Tuning an antibody Fv against an anti-sigma factor antagonist

The starting design is an antibody Fv modelled against an anti-sigma factor antagonist from Armatimonadota. Every structure here, and every verdict on binding, is computed rather than measured.

Target: MNAAQLTVNNRPTDKGALIEAVGEVDLTTVGQLREPVLEAVNNGSKSAVIVDLSRVDFIDSAGLALLVEARKRLAPDARPLHILLTPGRQPERVLRLGRFDTIMNLAYDFADIA

Starting design: VH: QVQLQESGPGLVKPSETLSLTCTVSGGSISSSGVSWGWIRQPPGKGLEWIGSIYDGDITFYNPSLKSRVTISVDTSKNQFSLKMNSMTAADTAVYYCARSKELDPSAPPSEYNDAFDYWGQGTLVTVSS VL: QSALTQPPSVSGAPGQRVAISCTGSSADPEDYGSVHWYQQLPRTAPKLLIYGNDKRPSGVPDRFSGSQSGTSASLVITGLQPEDEADYFCQSLDLTIFSLVFGTGTKVTVL

Backbone model:
């Protein structure tokens, strides 16, 4: 069995904290994404959190649970959660199947995030 | 009327791989708005979801089993399959295949989840040396 | 261990009312999806009894009803009949692990 790989960068932007992920998000890698996501959730007072999955090849239930947790943590302060996706790739299909567009903001271009 | 039937070996040796197939009749495995799942029940015990497959290739698995489970679809045979590696005596159970139907495609995740409306009759798999 | 907690057994005389609880381990109701209920007669496959918390599929008698409040759900059987003696399981989606989970199961005995 091959080990999944994930690279995560995080930086501030004028639209909020941007967490960029490349590779696969599963039980073995999700910790690398979880840490910067929750840091942004906990430390940004009013800013949005943007999770860029546009270069992620695969996301499983561990990754989905993290996104739900992030949304839940942001909701009391009405802080937006944006997920950046590439159309037709596995993460976009999974998020649409799970109805994530009803509880968070799905975007296909960083420029479109308000 | 949709019917599901499990097939595969009833006896598996420890450490070997279980391979089960569910044949769907009276409907298409490619039907929109449904998913196909595997659930097991150890004798005298409760039900445990193993995993489900959506759209022919999107899989979700029980996290405690994910490392050793693969679910796949063969549309040409109208079948979906379960492979479970590294079987042990604790995996002895009746294995069911089942269909779920999407309840409300516009509902948020807190309201959306599978309800299994058709089940196979089950097949007992015993893991024994 | 992601399971919904149910009482191991409940009993009632014919014609009586019984209730089965189904409770998640998280205190936050947003951690769970809708609750479904299944009836399993001896040596048979489970049968969907209630879906979406409170809806009955065609063919399920109206003496079966479901409800949900907070992180707890309930299946109520009124007018208990001898054929209701079975195992009953709840099922939901646990969003904290994004996994379907079944309840621990309740045996209903008709006295």
């Amino acid at each position: 069995m091959n080990a999944a790989q994930l690279t995560v960068n995080n930086r501030p932007t004028d639209k909020g904290a941007l967490i960029e992920a490349v590779g696969e998000v599963d039980l073995t890698t999700v910790g690398q994404l979880r840490e910067p996501v929750l840091e942004a959730v906990n430390n940004g007072s009013k800013s949005a959190v943007i999770v860029d999955l546009s270069r992620v090849d695969f996301i499983d239930s561990a990754g989905l649970a993290l996104l739900v947790e992030a949304r839940k943590r942001l909701a009391p302060d009405a802080r937006p959660l944006h997920i950046l996706l590439t159309p037709g790739r596995q993460p976009e299909r999974v998020l649409r199947l799970g109805r994530f567009d009803t509880i968070m903001n799905l975007a296909y271009d960083f420029a479109d995030i308000a | 009327q949709v019917q599901l039937q499990e097939s595969g070996p009833g006896l598996v040796k420890p450490s070997e791989t279980l391979s089960l197939t569910c044949t769907v009749s009276g409907g298409s495995i490619s039907s929109s708005g449904v998913s196909w799942g595997w659930i097991r029940q150890p004798p005298g015990k409760g039900l445990e979801w193993i995993g489900s497959i959506y759209d022919g290739d999107i899989t979700f698995y029980n996290p405690s089993l994910k490392s050793r489970v693969t679910i796949s679809v063969d549309t040409s045979k109208n079948q979906f399959s379960l492979k479970m590696n590294s079987m042990t005596a604790a995996d002895t159970a009746v294995y069911y295949c089942a269909r779920s139907k999407e309840l409300d495609p516009s509902a948020p995740p807190s309201e959306y989840n599978d309800a299994f409306d058709y089940w196979g009759q089950g097949t007992l798999v015993t893991v024994s040396s | 261990q992601s399971a919904l907690t149910q009482p191991p057994s409940v009993s009632g005389a014919p014609g009586q009312r019984v209730a089965i609880s189904c409770t998640g381990s998280s205190a936050d109701p947003e951690d769970y999806g809708s609750v479904h209920w299944y009836q399993q007669l001896p040596r048979t496959a489970p049968k969907l009894l209630i879906y979406g918390n409170d809806k009955r599929p065609s063919g399920v008698p109206d003496r079966f009803s479901g409800s949900q409040s907070g992180t707890s759900a309930s299946l109520v059987i009124t007018g208990l009949q001898p054929e209701d003696e079975a195992d009953y399981f709840c099922q939901s989606l646990d969003l904290t692990i994004f996994s379907l989970v079944f309840g621990t199961g309740t045996k209903v005995t008709v006295l």

Binder residues are marked HC (heavy chain) or LC (light chain) and numbered sequentially along each chain. LC F98 rests against target S61, L64 and F100, while HC Y54, F60 and Y112 cover target L64, V94, L97 and G98 between them. Salt bridges join HC D57, K66 and E102 to target R93, D60 and R99, respectively. LC E30 pairs with target R71, and LC D28 and D31 with target K72.

The first mutant is LC F98->E, replacing the CDR-L3 ring that lies on target S61, L64 and F100. Is it predicted to weaken or strengthen binding?

Prediction: It weakens binding greatly, so the starting design remains the parent, the best design so far. No reliable pose emerges. A likely reason is the cost of burying a charge against leucine and phenylalanine.

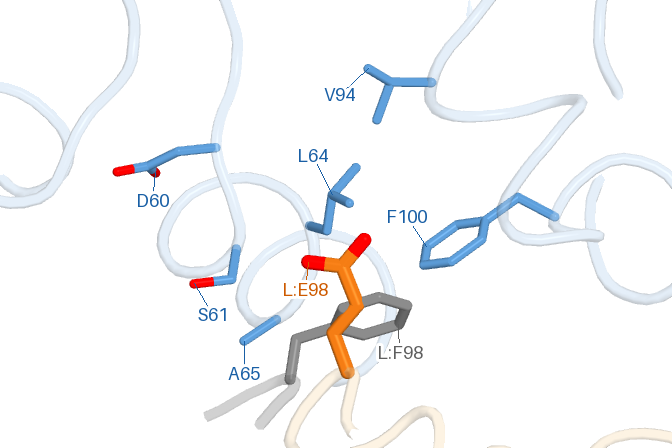
LC F98->E near target S61, L64 and F100, with the old side chain gray, the new one orange and target residues blue. Dashes in these pictures mark polar contacts in a single prediction; some don't hold up in repeat predictions, and the text doesn't count them.

In CDR-H3, HC E111 has no lasting contact and HC Y112 lies against target G98. Would you keep or drop a mutant with HC E111->L and HC Y112->F?

Prediction: Keep it; modelled binding improves greatly, and it becomes the parent. HC L111 meets target F100 and I103, and HC F112 spreads over target V94, L97, G98 and F100. The added nonpolar contact probably outweighs HC P105 and P109 losing a hydrogen bond and packing, respectively, with target R99. Neither substitution can be credited alone.

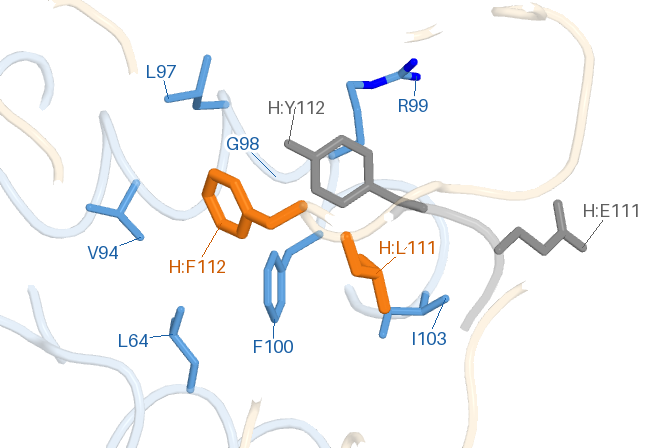
HC E111->L and Y112->F near target V94, L97, F100 and I103, with the old binder laid onto the new pose.

HC D55 in CDR-H2 forms a salt bridge with target R93, and HC L111 touches target F100 and I103. Would you expect HC D55->E with HC L111->Y to loosen the binder's hold?

Prediction: No, the computed hold is about the same, and the parent stays. HC E55 pairs with target R93 and R96 and touches target L97. HC Y111 keeps the leucine's partners, but HC F112 loses target F100. Gains and losses may cancel.

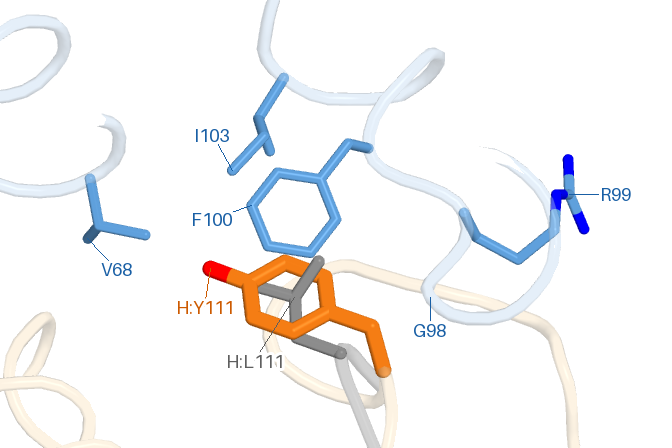
HC L111->Y beside target V68, F100 and I103.

HC L111->Y, at the same contact with target F100 and I103, now comes with LC D31->A, replacing a CDR-L1 aspartate paired with target K72. Should predicted binding weaken or strengthen?

Prediction: It weakens, and the parent stays. HC Y111 adds target V68 and HC E102 gains a bridge to target R99, but HC F112 loses target F100 and LC A31 has no steady partner. Since the tyrosine is tolerated in the previous mutant, the missing bridge to target K72 is the likelier cause.

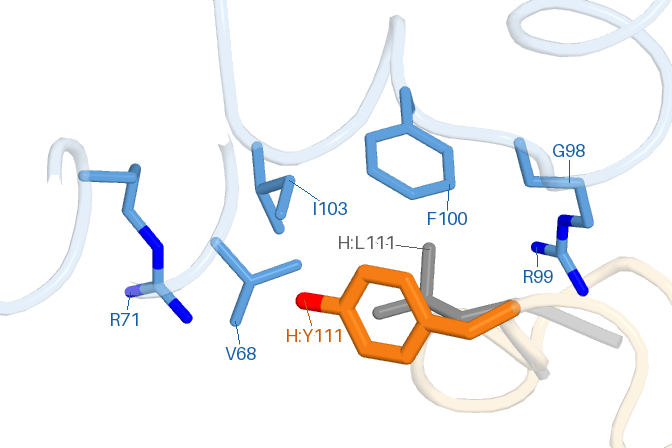
HC L111->Y among target V68, R71, F100 and I103.

In the parent, HC F60 of CDR-H2 sits against target S61 and L64. Would you keep or drop HC F60->L?

Prediction: Keep it; computed binding improves, making this the parent. HC L60 only grazes target L64, while HC P109 regains target R99. The smaller side chain may let neighbouring loops settle, but the contacts do not clearly explain the gain.

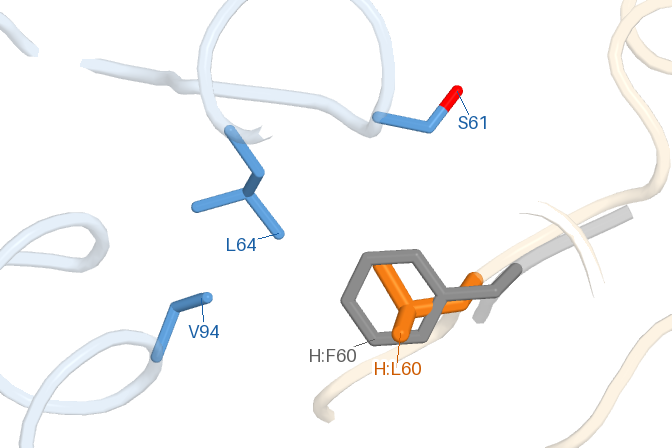
HC F60->L near target S61, L64 and V94.

LC D31 pairs with target K72, and LC I97 in CDR-L3 brushes target S61 and A65. Would you expect LC D31->N with LC I97->V to loosen the hold?

Prediction: Yes, the modelled hold loosens, so neither is kept. LC N31 hydrogen-bonds to target K72, which LC E30 now also touches, and LC V97 keeps the same faint contacts. Trading a charge pair for a neutral hydrogen bond plausibly hurts, though the valine may contribute.

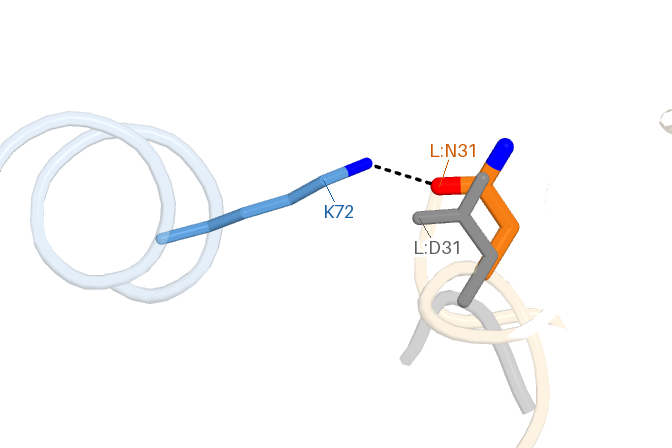
LC D31->N beside target K72.

Next come HC D57->Y, at a CDR-H2 salt bridge to target R93, and LC I97->L, at the light contact with target S61 and A65. Is the pair predicted to weaken or strengthen binding?

Prediction: It weakens binding greatly, and the parent stands. HC Y57 lies along target R93 and hydrogen-bonds to it, while LC L97 still skims the same residues. A bulky neutral ring may suit the arginine poorly, or leucine's different branching may disturb CDR-L3; the effects cannot be separated.

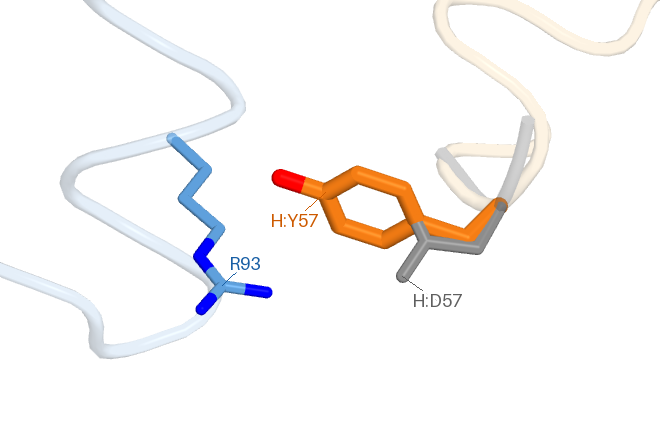
HC D57->Y beside target R93.

HC S35 in CDR-H1 makes no consistent contact with the target. Would you keep or drop HC S35->Y?

Prediction: Either way; computed binding hardly shifts, and the parent is retained. The tyrosine reaches target L97, but HC D55 loses its bridge to target R93, perhaps an even trade.

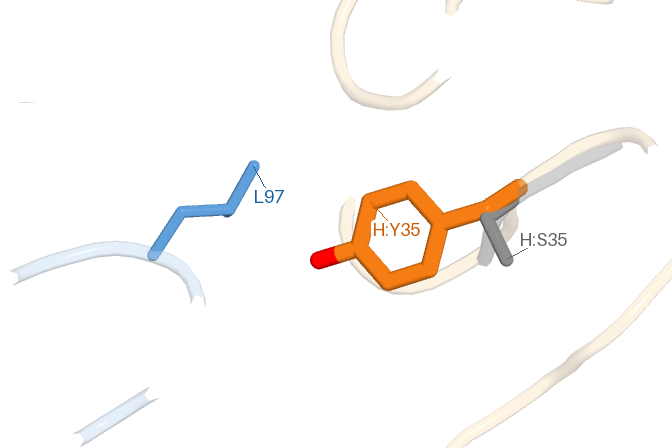
HC S35->Y near target L97.

In CDR-H3, HC A107 has no steady partner and HC P109 rests on target R99 and T102. Would you expect HC A107->E with HC P109->F to loosen the hold?

Prediction: No, the modelled hold tightens, and this becomes the parent. HC F109 covers target V68, F100 and I103, while HC L111 moves from the latter two to target L97. HC E102 gains a bridge to target R99, and HC E107 finds no lasting contact. The ring plausibly suits this nonpolar patch, although the glutamate could help through longer-range attraction.

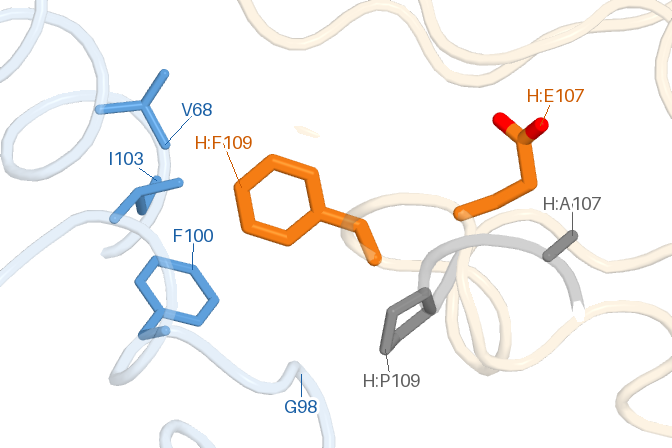
HC A107->E and P109->F with target V68, G98, F100 and I103, the old binder laid onto the new pose.

HC E102->D shortens the CDR-H3 acid paired with target R99. Should predicted binding weaken or strengthen?

Prediction: Neither; it is about steady, and the parent stays. HC D102 makes no stable contact, which suggests that this salt bridge adds little.

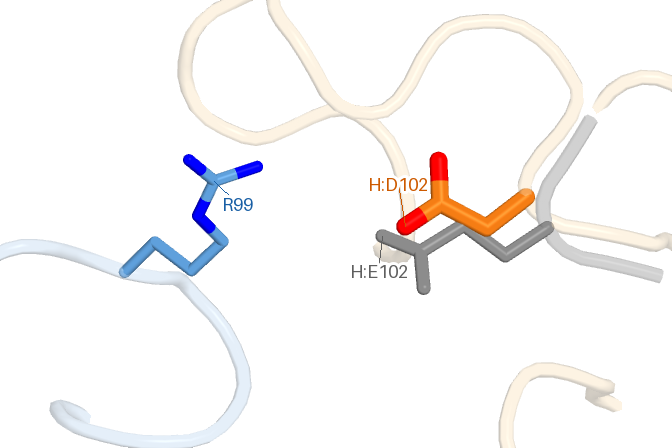
HC E102->D near target R99.

HC D57 pairs with target R93, and HC L111 now lies on target L97. Would you keep or drop HC D57->G with HC L111->F?

Prediction: Either way; expected binding is much the same, so the parent carries on. HC F111 keeps target L97, which HC Y54 also regains. HC positions 55 and 57 both lose their bridges to target R93, but the HC G56 backbone hydrogen-bonds to it. Lost charge alone therefore seems unlikely to explain the earlier result with HC Y57.

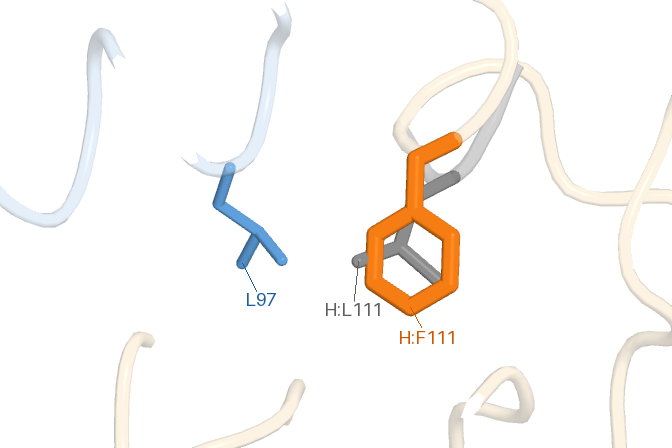
HC L111->F beside target L97.

In CDR-L3, LC L95 lightly touches target A65 and V68, as LC I97 does target S61 and A65. Would you expect LC L95->F with LC I97->P to loosen the hold?

Prediction: Yes, the computed hold loosens, and both are dropped. LC F95 settles against target V68, and LC P97 keeps the glancing contacts. That does not explain the loss, though proline or the larger ring might strain the loop carrying LC F98.

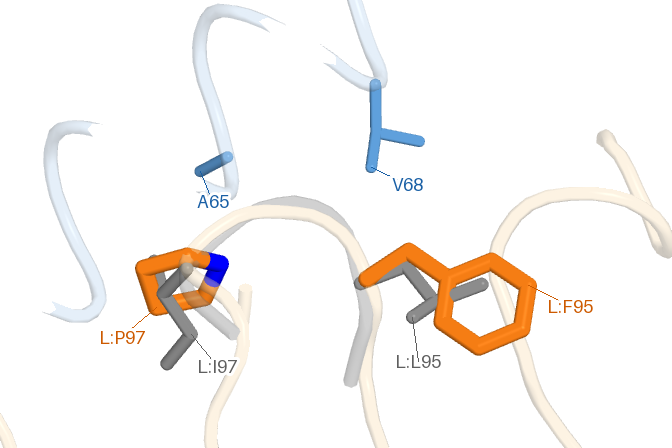
LC L95->F and I97->P near target A65 and V68.

HC P105 in CDR-H3 just reaches target R99, while LC F98 nestles among target S61, L64, A65, V68 and F100. Is HC P105->L with LC F98->D predicted to weaken or strengthen binding?

Prediction: It weakens binding greatly, leaving the parent in place. The binder cannot be positioned with confidence. This echoes LC F98->E and points to an acid in a nonpolar site, though losing the proline may also matter.

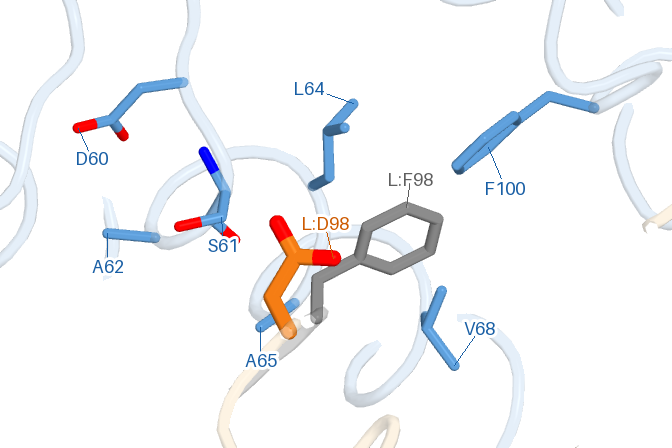
LC F98->D near target S61, L64, A65, V68 and F100, with the mutant laid onto the parent's pose.

LC F98->L puts a smaller nonpolar side chain in place of that same ring. Would you keep it or drop it?

Prediction: Drop it; modelled binding suffers. Leucine retains target S61, L64 and A65 but misses target V68 and F100, so the site appears to need reach as well as nonpolar character.

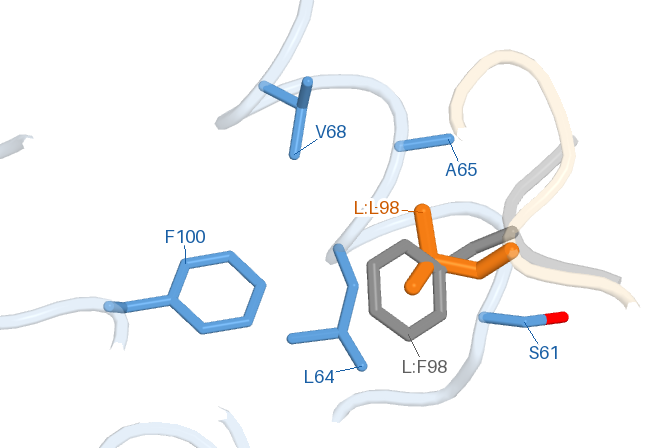
LC F98->L among target S61, L64, A65, V68 and F100.

The best design overall carries HC F60->L, A107->E, P109->F, E111->L and Y112->F. It is predicted to bind far better than the start, with a confidently modelled interface.

Final design: VH: QVQLQESGPGLVKPSETLSLTCTVSGGSISSSGVSWGWIRQPPGKGLEWIGSIYDGDITLYNPSLKSRVTISVDTSKNQFSLKMNSMTAADTAVYYCARSKELDPSEPFSLFNDAFDYWGQGTLVTVSS VL: QSALTQPPSVSGAPGQRVAISCTGSSADPEDYGSVHWYQQLPRTAPKLLIYGNDKRPSGVPDRFSGSQSGTSASLVITGLQPEDEADYFCQSLDLTIFSLVFGTGTKVTVL

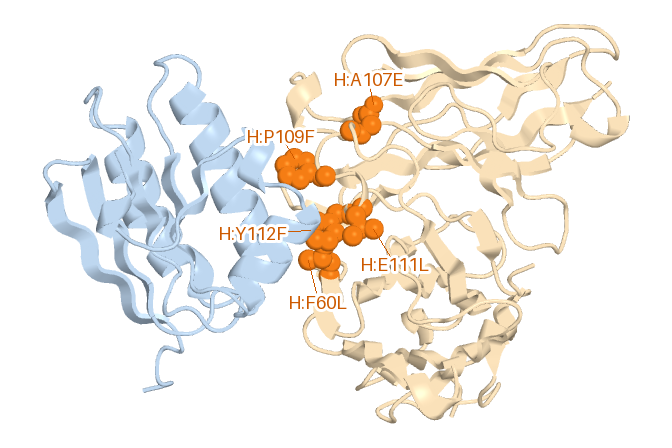
The whole final complex, with the target pale blue, the binder pale orange and side chains that differ from the start as orange spheres.

The predictions favor a binder that covers this target's nonpolar helical surface. They favor phenylalanine at LC 98, against target L64, V68 and F100, and a nonpolar CDR-H3 group: HC F109 on target V68, F100 and I103, HC L111 on target L97, and HC F112 on target V94, L97 and G98. HC 111 appears to tolerate aromatic rings too, while leucine is preferred to phenylalanine at HC 60.

Around this core, the favored design sets LC D28 and D31 against target K72, HC D55 and D57 against target R93, and HC K66 against target D60. The LC D31 bridge looks worth preserving, whereas those from HC D57 and E102 seem more dispensable. Above all, the predictions argue against an acid at LC 98. They also suggest caution with tyrosine at HC 57 and with substitutions at LC 95 and 97, though these are tested only alongside other changes.